A Helical Binder on a Ubiquitin Mut7-C Domain-Containing Protein, Mutation by Mutation

The surface covered here is a mixed one: a sheet edge with greasy patches and two arginines, flanked by loops that offer exposed backbone. It belongs to a ubiquitin Mut7-C domain-containing protein from Bacillota, and the binder is a 94-residue helical minibinder. The structures are computed models, and whether a mutation helps, hurts or does nothing for binding was likewise judged by computation, not at the bench.

Target sequence: MKVEVRVFSGLESYIPGTTFGQIIPVPITEGLTGRELLTKLNIPEDKVHTFLVNGIHKDFAVILNDGDRVSLFPAVAGG
Starting binder sequence: SEKEREIRRIAEKYFPLISSAFVKGEPEKLREAFKELKDELAKSDLSESELQSTYSLLSKLLAKKFEKKGIDHEGVWISLHETFMSVVKYKRAQ

Predicted starting complex, target first:
């Protein structure tokens, strides 16, 4: 099973070799949550302001499915 | 406070403009709404933390509406984030 991850606007620094909006295939296990995906990617949860699954805003507790498209956006400013 | 009222005013002004234009499939109106938002934020005296608060509030309103409809709205999120980031960068350069 895997999901397609896209990171935006500075979150690229957590995933070596990726660029703005590049699709990154990430292996997952059945039952993996969005929060656990962030841990797997070494992306601090507090650095992600907006979490989309298949273009729809979701809570980090959502369970991911095979083939899900995940998009991650940071805050626009520190604070 | 005055800044909290300004944050709310901007978010509440642009939420219906963006959501209506997107739901109705009106790309020119959607572009204009983002342009107007960008211009208004750039002219404001909102701090970066207040810009983040505005972004968070507007994002929350949009997420609630679009989540209910189950519509793929990633393009709106890309534009919204880019709009706010461009204002933050503009103000840092001043």
């Amino acid at each position: 099973m895997k999901v397609e991850v896209r990171v935006f606007s500075g979150l690229e620094s957590y995933i070596p070799g990726t660029t703005f909006g590049q699709i990154i295939p990430v292996p997952i296990t059945e039952g993996l949550t969005g929060r656990e995906l962030l841990t797997k990617l070494n992306i601090p949860e507090d650095k992600v302001h907006t979490f989309l699954v298949n273009g729809i805003h979701k809570d980090f507790a959502v369970i991911l499915n095979d083939g899900d498209r995940v998009s991650l956006f940071p805050a626009v400013a520190g604070g | 406070s005055e800044k909290e009222r300004e944050i709310r005013r901007i978010a509440e002004k642009y939420f219906p403009l963006i959501s209506s234009a997107f739901v109705k499939g009106e790309p020119e109106k959607l572009r204009e709404a983002f342009k107007e938002l960008k211009d208004e934020l750039a002219k404001s005296d909102l701090s970066e933390s207040e810009l983040q608060s505005t972004y968070s509030l507007l994002s929350k309103l949009l997420a609630k509406k679009f989540e209910k409809k189950g519509i793929d709205h990633e393009g709106v999120w890309i534009s919204l984030h880019e709009t706010f980031m461009s204002v933050v960068k503009y103000k840092r350069a001043q």

On the target, the strands contribute R6, F8, H49, T50, L52, R69, S71 and F73. The loops add S9, the stretch N54 to H57, and the stretch P74 to G78. The binder meets them with helix 3, helix 4 and the loop between. In helix 3, Q52 hydrogen-bonds to the target's backbone at V76 and A77, Y55 rests on H49 and V76, and S56 hydrogen-bonds to H49. In the loop, D72 pairs with R69 and H73 holds G55. In helix 4, E74 forms salt bridges with R6 and R69, while W77, I78, H81, F84 and M85 cover the greasy ground from T50 to V76. This starting design is the first reference.

Trial 1 tests Q52I/S56H, two mutations in helix 3. Together they are expected to weaken binding, so the starting design stays the reference. Q52 touches A75 and V76 and hydrogen-bonds to the backbone of V76 and A77; S56 hydrogen-bonds to H49. The variant's modelled pose is too uncertain to read new contacts from. One likely factor is that isoleucine cannot make glutamine's hydrogen bonds, but the pair doesn't show which mutation matters more.

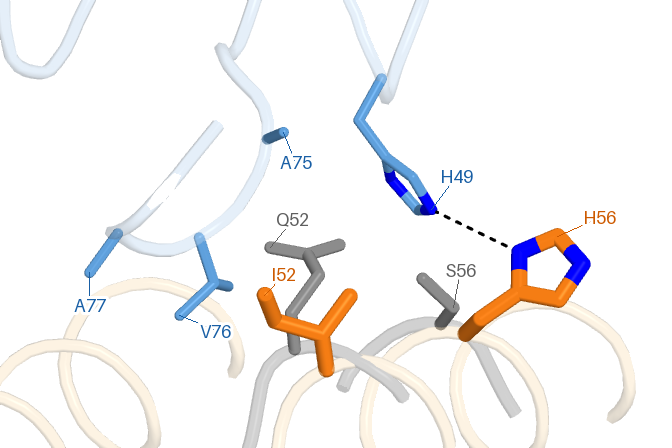
Q52I/S56H near target residues H49, A75, V76 and A77, with the old side chains in gray, the new ones in orange and the target in blue. In every panel, a dashed line is a polar contact in that particular model; the text follows the consensus of the predictions, so the two can differ.

Trial 2 tests W77M in helix 4. The W77M variant is predicted to gain a great deal of affinity for the target, and it becomes the reference. The tryptophan lies against T50, L52 and F73; the methionine keeps L52 and F73 and gives up T50. A lost contact doesn't explain a gain. Perhaps the smaller, more flexible side chain simply suits this greasy patch better than the bulky ring.

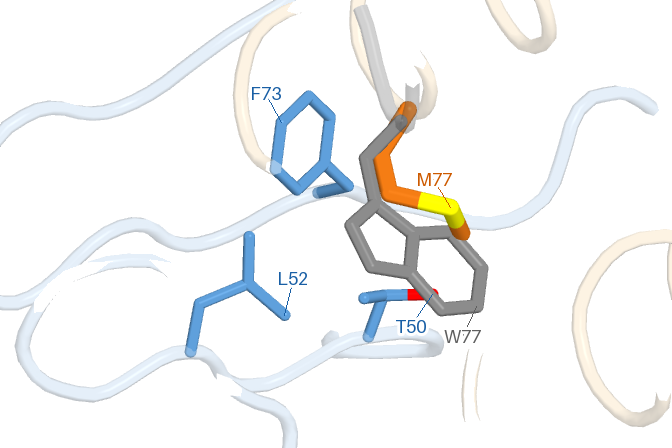
W77M beside target residues T50, L52 and F73.

Trial 3 tests D72F/H73S in the loop before helix 4. The variant's affinity for the target is estimated to be far lower than that of the reference, which stays W77M. D72 touches G55 and pairs with R69, while H73 hydrogen-bonds to G55 and sits on I56. No trustworthy placement emerges for the new residues. Phenylalanine has no charge to offer R69, which probably hurts, though the serine may share the blame.

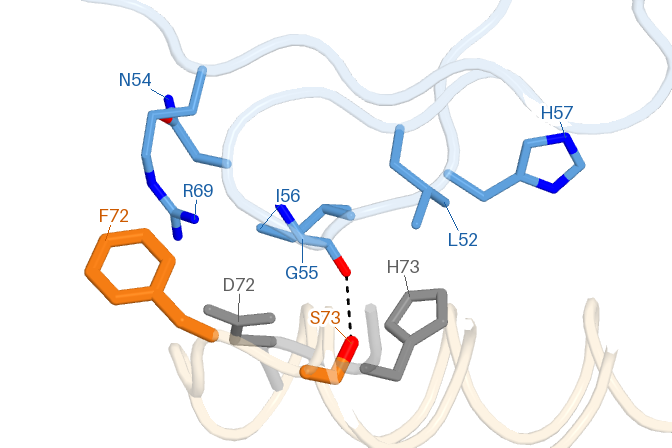
D72F/H73S near target residues L52, N54, G55, I56, H57 and R69.

Trial 4 tests S59T/H81F, one mutation in helix 3 and one in helix 4. The pair is expected to improve binding, and W77M/S59T/H81F is the new reference. S59 has only a glancing contact with H49, which T59 turns into a proper one. H81 hydrogen-bonds to S9 and to the backbone of P74; F81 drops those bonds, keeps its contacts with F73, P74 and V76, and adds F8 and S9. Swapping polar contacts for a larger greasy one plausibly suits this patch. Nearby, H73 gains a hydrogen bond to the backbone of H57 and E74 a backbone-to-backbone one with G55, while M77 lets go of F73. The trial can't divide the credit.

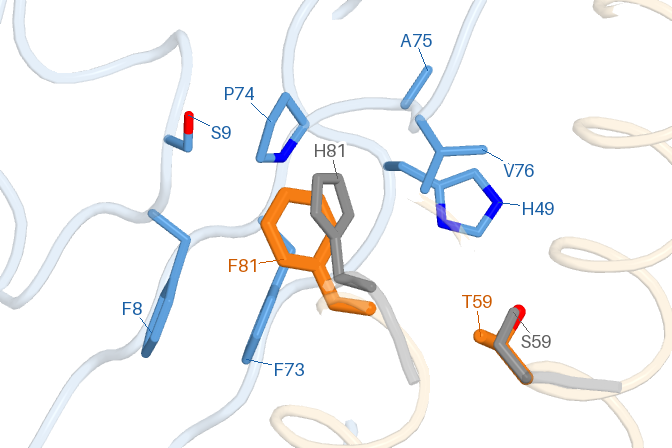
H81F and S59T among target residues F8, S9, H49, F73, P74, A75 and V76.

Trial 5 tests Q52Y/F81I. The variant is predicted to lose a great deal of affinity for the target, so the reference stands. Y52 reaches H49 and still touches A75, but the hydrogen bonds to the backbone of V76 and A77 are gone. I81 keeps S9, F73 and V76 and loses F8 and P74. Isoleucine is greasy but smaller than phenylalanine and not aromatic, so it may cover this patch less well. Which of the two losses weighs more is unknown.

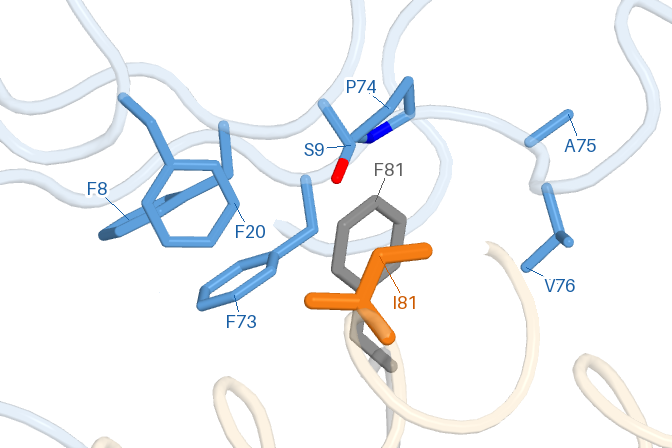
F81I among target residues F8, S9, F20, F73, P74, A75 and V76.

Trial 6 tests S56A/E74S. The variant's affinity for the target is estimated to be lower than that of the reference, which is kept. A56 loses the hydrogen bond to H49, although T59 now makes one. S74 retains only the backbone bond with G55: the salt bridges with R6 and R69, the contact with L52 and the hydrogen bond to S71 all disappear. Leaving two arginines without their acidic partner is a likely cost, but the alanine may contribute too.

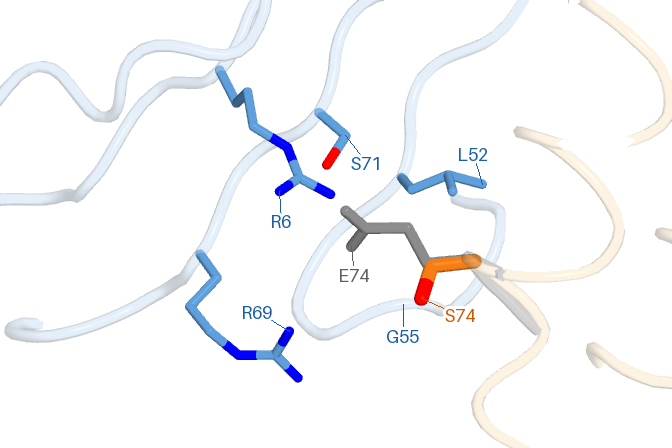
E74S near target residues R6, L52, G55, R69 and S71.

Trial 7 tests E74F alone. It is expected to weaken binding severely, and the reference is unchanged. F74 gains F8, still touches L52 and S71, and keeps the backbone bond with G55. What vanishes is the pair of salt bridges with R6 and R69, along with the hydrogen bond to S71. The likeliest reading is that a greasy ring can't replace a negative charge facing two positive ones.

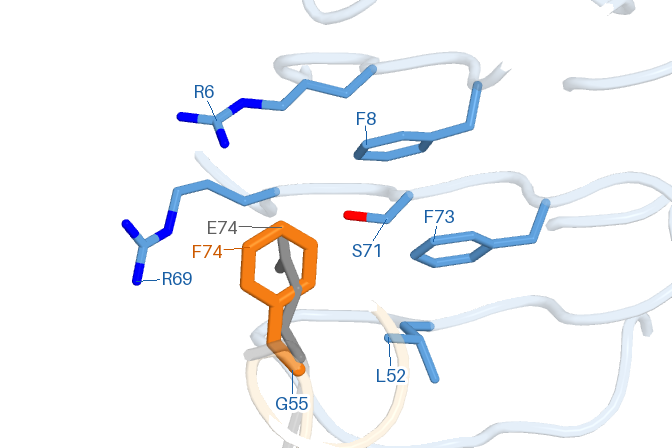
E74F near target residues R6, F8, L52, G55, R69, S71 and F73.

Trial 8 tests Y55I/E67Y in helix 3. The variant is predicted to lose far more affinity than it could spare, and the reference remains. Y55 lies against H49 and V76; E67 touches I56 and hydrogen-bonds to H57. The model doesn't settle on a dependable pose for the variant, so its contacts can't be compared. Isoleucine lacks tyrosine's aromatic ring and hydroxyl, and tyrosine lacks glutamate's charge. Either loss could matter, and the trial doesn't separate them.

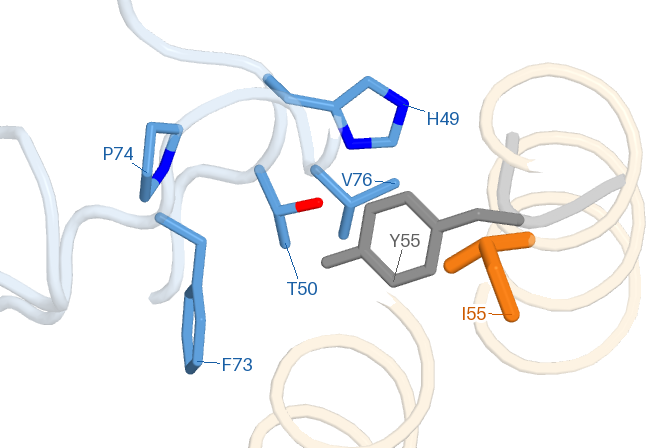
Y55I, laid onto the earlier design's pose, near target residues H49, T50, F73, P74 and V76.

Trial 9 tests Q52I again, this time alone and on the current reference. The variant's affinity for the target is estimated to be far lower than that of the reference, which stays put. Once more the predicted pose is too unsure to show what I52 touches. Q52 has two hydrogen bonds to the target's backbone, at V76 and A77, and a purely greasy side chain can make neither. That is the probable reason, now without a second mutation to cloud it.

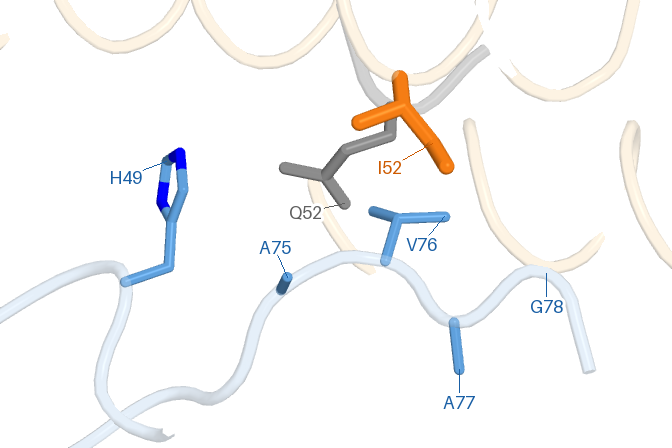
Q52I near target residues H49, A75, V76, A77 and G78.

Trial 10 tests D72H in the loop. The mutation is expected to weaken binding, and the reference holds. H72 finds new partners, with a hydrogen bond to the backbone of N54 and a contact with I56. In exchange it loses G55 and the salt bridge with R69, and E74's own salt bridge with R69 goes as well. Histidine carries no negative charge, so it can't replace aspartate opposite an arginine; the new contacts apparently don't make up for that.

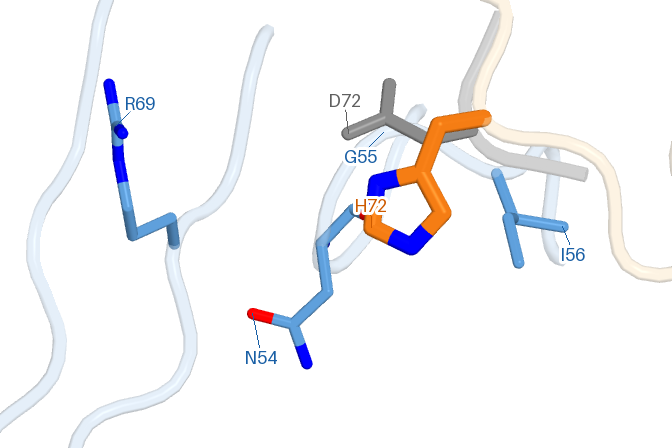
D72H near target residues N54, G55, I56 and R69.

Trial 11 tests Q52E, a change of almost nothing but charge. The Q52E variant is predicted to lose affinity for the target, and the reference stays. E52 still touches A75 and still hydrogen-bonds to the backbone of V76 and A77; only the contact with V76 goes. With the contacts so alike, the added negative charge is the natural suspect, since no positive partner appears beside it.

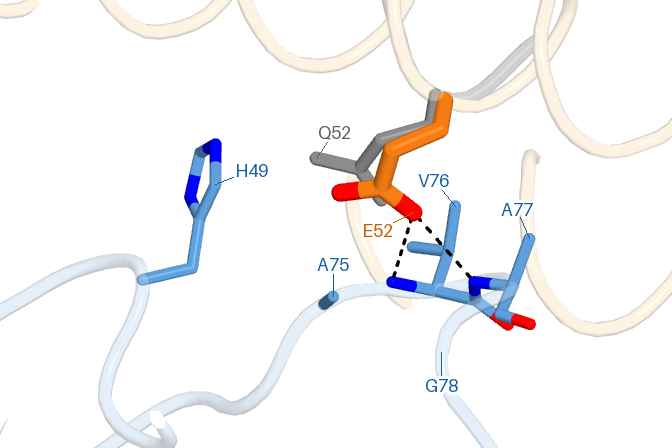
Q52E near target residues H49, A75, V76, A77 and G78.

Trial 12 tests S56T in helix 3. The variant's affinity for the target is estimated to be close to that of the reference, which is therefore retained. T56 makes the same hydrogen bond to H49 as S56 does. Q52 loses its contact with V76 along the way, at no evident cost. Serine and threonine both carry a hydroxyl, which probably explains why they are interchangeable here.

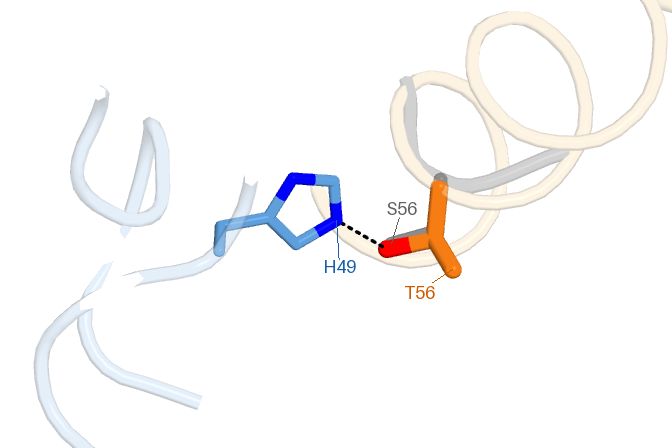
S56T beside target residue H49.

Trial 13 tests G70Y/E74G. The pair is expected to weaken binding severely, and the reference is kept. Y70 only grazes I56, just as the glycine did. G74 holds on to the backbone bond with G55 but has no side chain to reach R6, L52, R69 or S71. D72 also loses G55, and H73 its bond to the backbone of H57. The missing acid is a reasonable explanation, though the tyrosine can't be cleared.

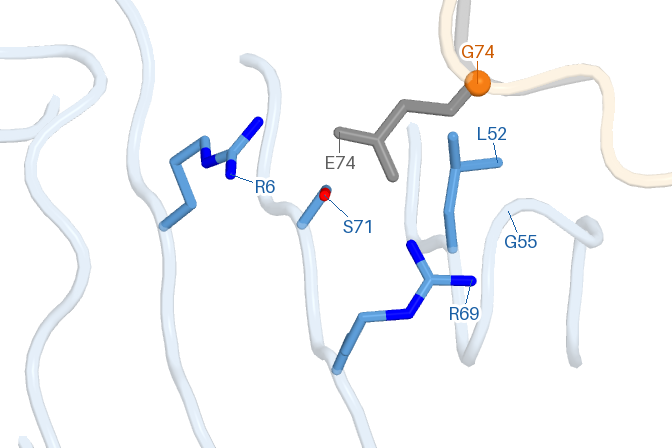
E74G near target residues R6, L52, G55, R69 and S71.

Trial 14 tests E48V/S56Y in helix 3. The variant is predicted to lose affinity for the target, so the reference doesn't change. V48 gains a contact with A77, where E48 had almost none. Y56 lies on H49 but no longer hydrogen-bonds to it, and V88 picks up V76. More greasy contact overall comes with a worse prediction, and the contacts don't explain why or point to one of the two mutations.

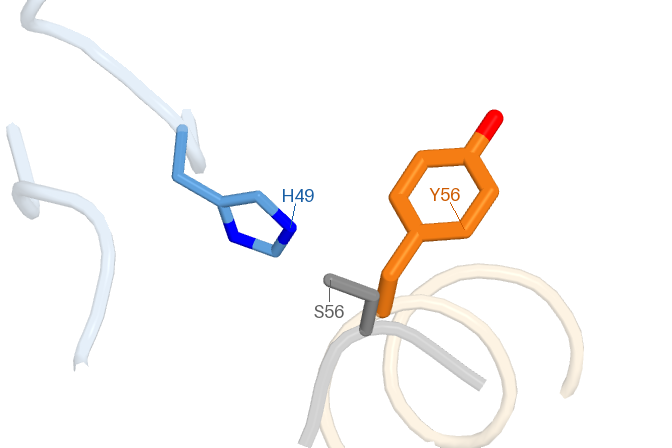
S56Y beside target residue H49.

Trial 15 tests M85K in helix 4. The M85K variant's affinity for the target is estimated to be higher than that of the reference, and W77M/S59T/H81F/M85K takes over. Both side chains touch V76, so the listed contacts don't account for the gain. Lysine's long carbon chain can still meet a valine, and its charge is at home in water, which may help if this position is partly exposed.

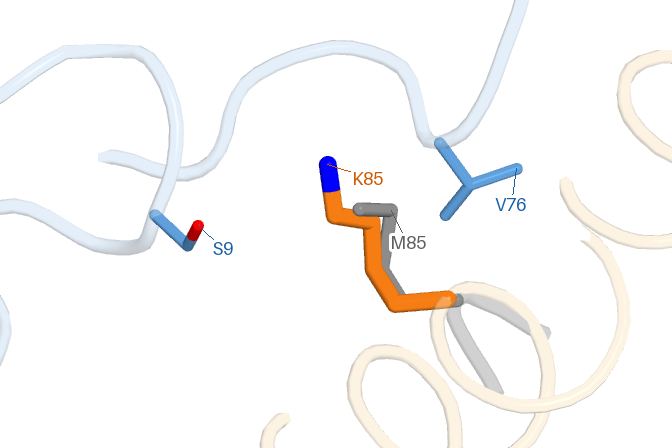
M85K near target residues S9 and V76.

Trial 16 tests T59N in helix 3. The mutation is expected to leave binding about as it is, and the reference stays. N59 keeps the contact with H49 and adds a hydrogen bond to T50. That extra bond brings no predicted benefit, perhaps because the polar groups involved give up bonds to water to make it.

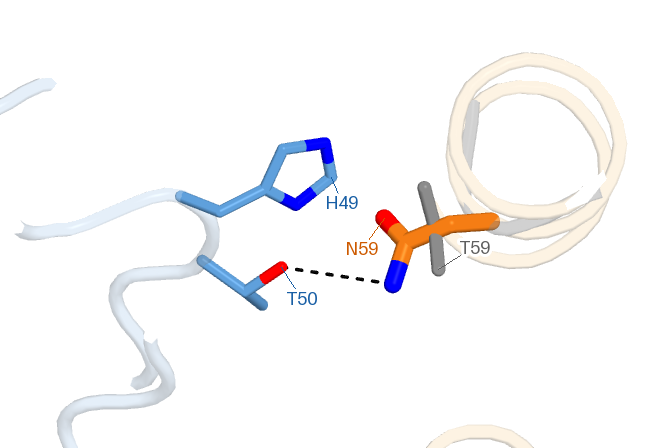
T59N near target residues H49 and T50.

Trial 17 tests F81Q in helix 4. The F81Q variant is predicted to lose a great deal of affinity for the target, and the reference survives. Q81 gains a hydrogen bond to the backbone of P74 and keeps F73 and P74, but loses F8, S9 and V76. Elsewhere, the hydrogen bonds from E67 and H73 to H57 and from E74 to G55 also go. A polar side chain is probably a poor trade for an aromatic one on this greasy patch.

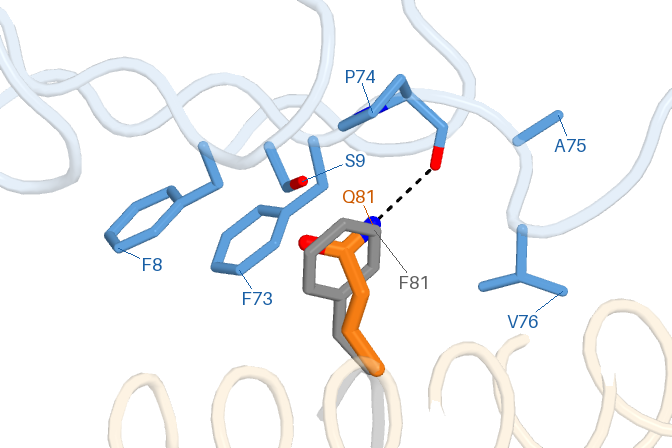
F81Q among target residues F8, S9, F73, P74, A75 and V76.

The best design is therefore the one carrying W77M, S59T, H81F and M85K, with binding predicted to be far stronger than the starting design's.

Final binder sequence: SEKEREIRRIAEKYFPLISSAFVKGEPEKLREAFKELKDELAKSDLSESELQSTYSLLTKLLAKKFEKKGIDHEGVMISLFETFKSVVKYKRAQ

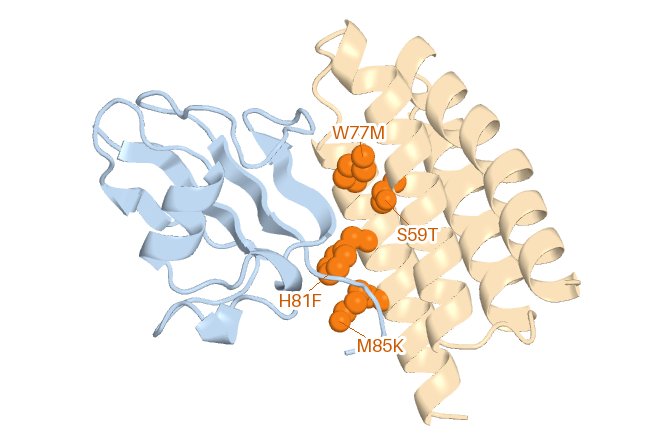
The whole final complex, with the target in pale blue, the binder in pale orange and the side chains that differ from the start as orange spheres.

What does this target want from a binder? First, the predictions favor negative charge opposite its arginines. Position 74 wants glutamate, facing R6 and R69: phenylalanine alone is predicted to be far worse, and serine and glycine also fare badly, though each came with a second mutation. Position 72 wants aspartate for R69, with histidine predicted to be worse.

Second, they favor glutamine at position 52, where it meets the exposed backbone of V76 and A77. Isoleucine lacks the hydrogen bonds, and glutamate keeps them but adds an unpartnered charge; both are predicted to weaken binding.

Third, the greasy patch around F8, F73 and V76 favors a large aromatic side chain at position 81. Glutamine is clearly disfavored there, and isoleucine probably is, having been tried only alongside Q52Y. Greasy doesn't mean as big as possible, though: at position 77, beside L52, methionine is strongly preferred to tryptophan.

Around H49, small polar side chains do well. Serine and threonine look equivalent at position 56, as do threonine and asparagine at position 59. At position 85, by V76, lysine is favored over methionine. Y55, E67 and H73 are best left alone, with less certainty, since they were changed only in pairs. Above all, avoid trading a charge pair or a backbone hydrogen bond for extra greasy contact: in these predictions, that exchange never pays.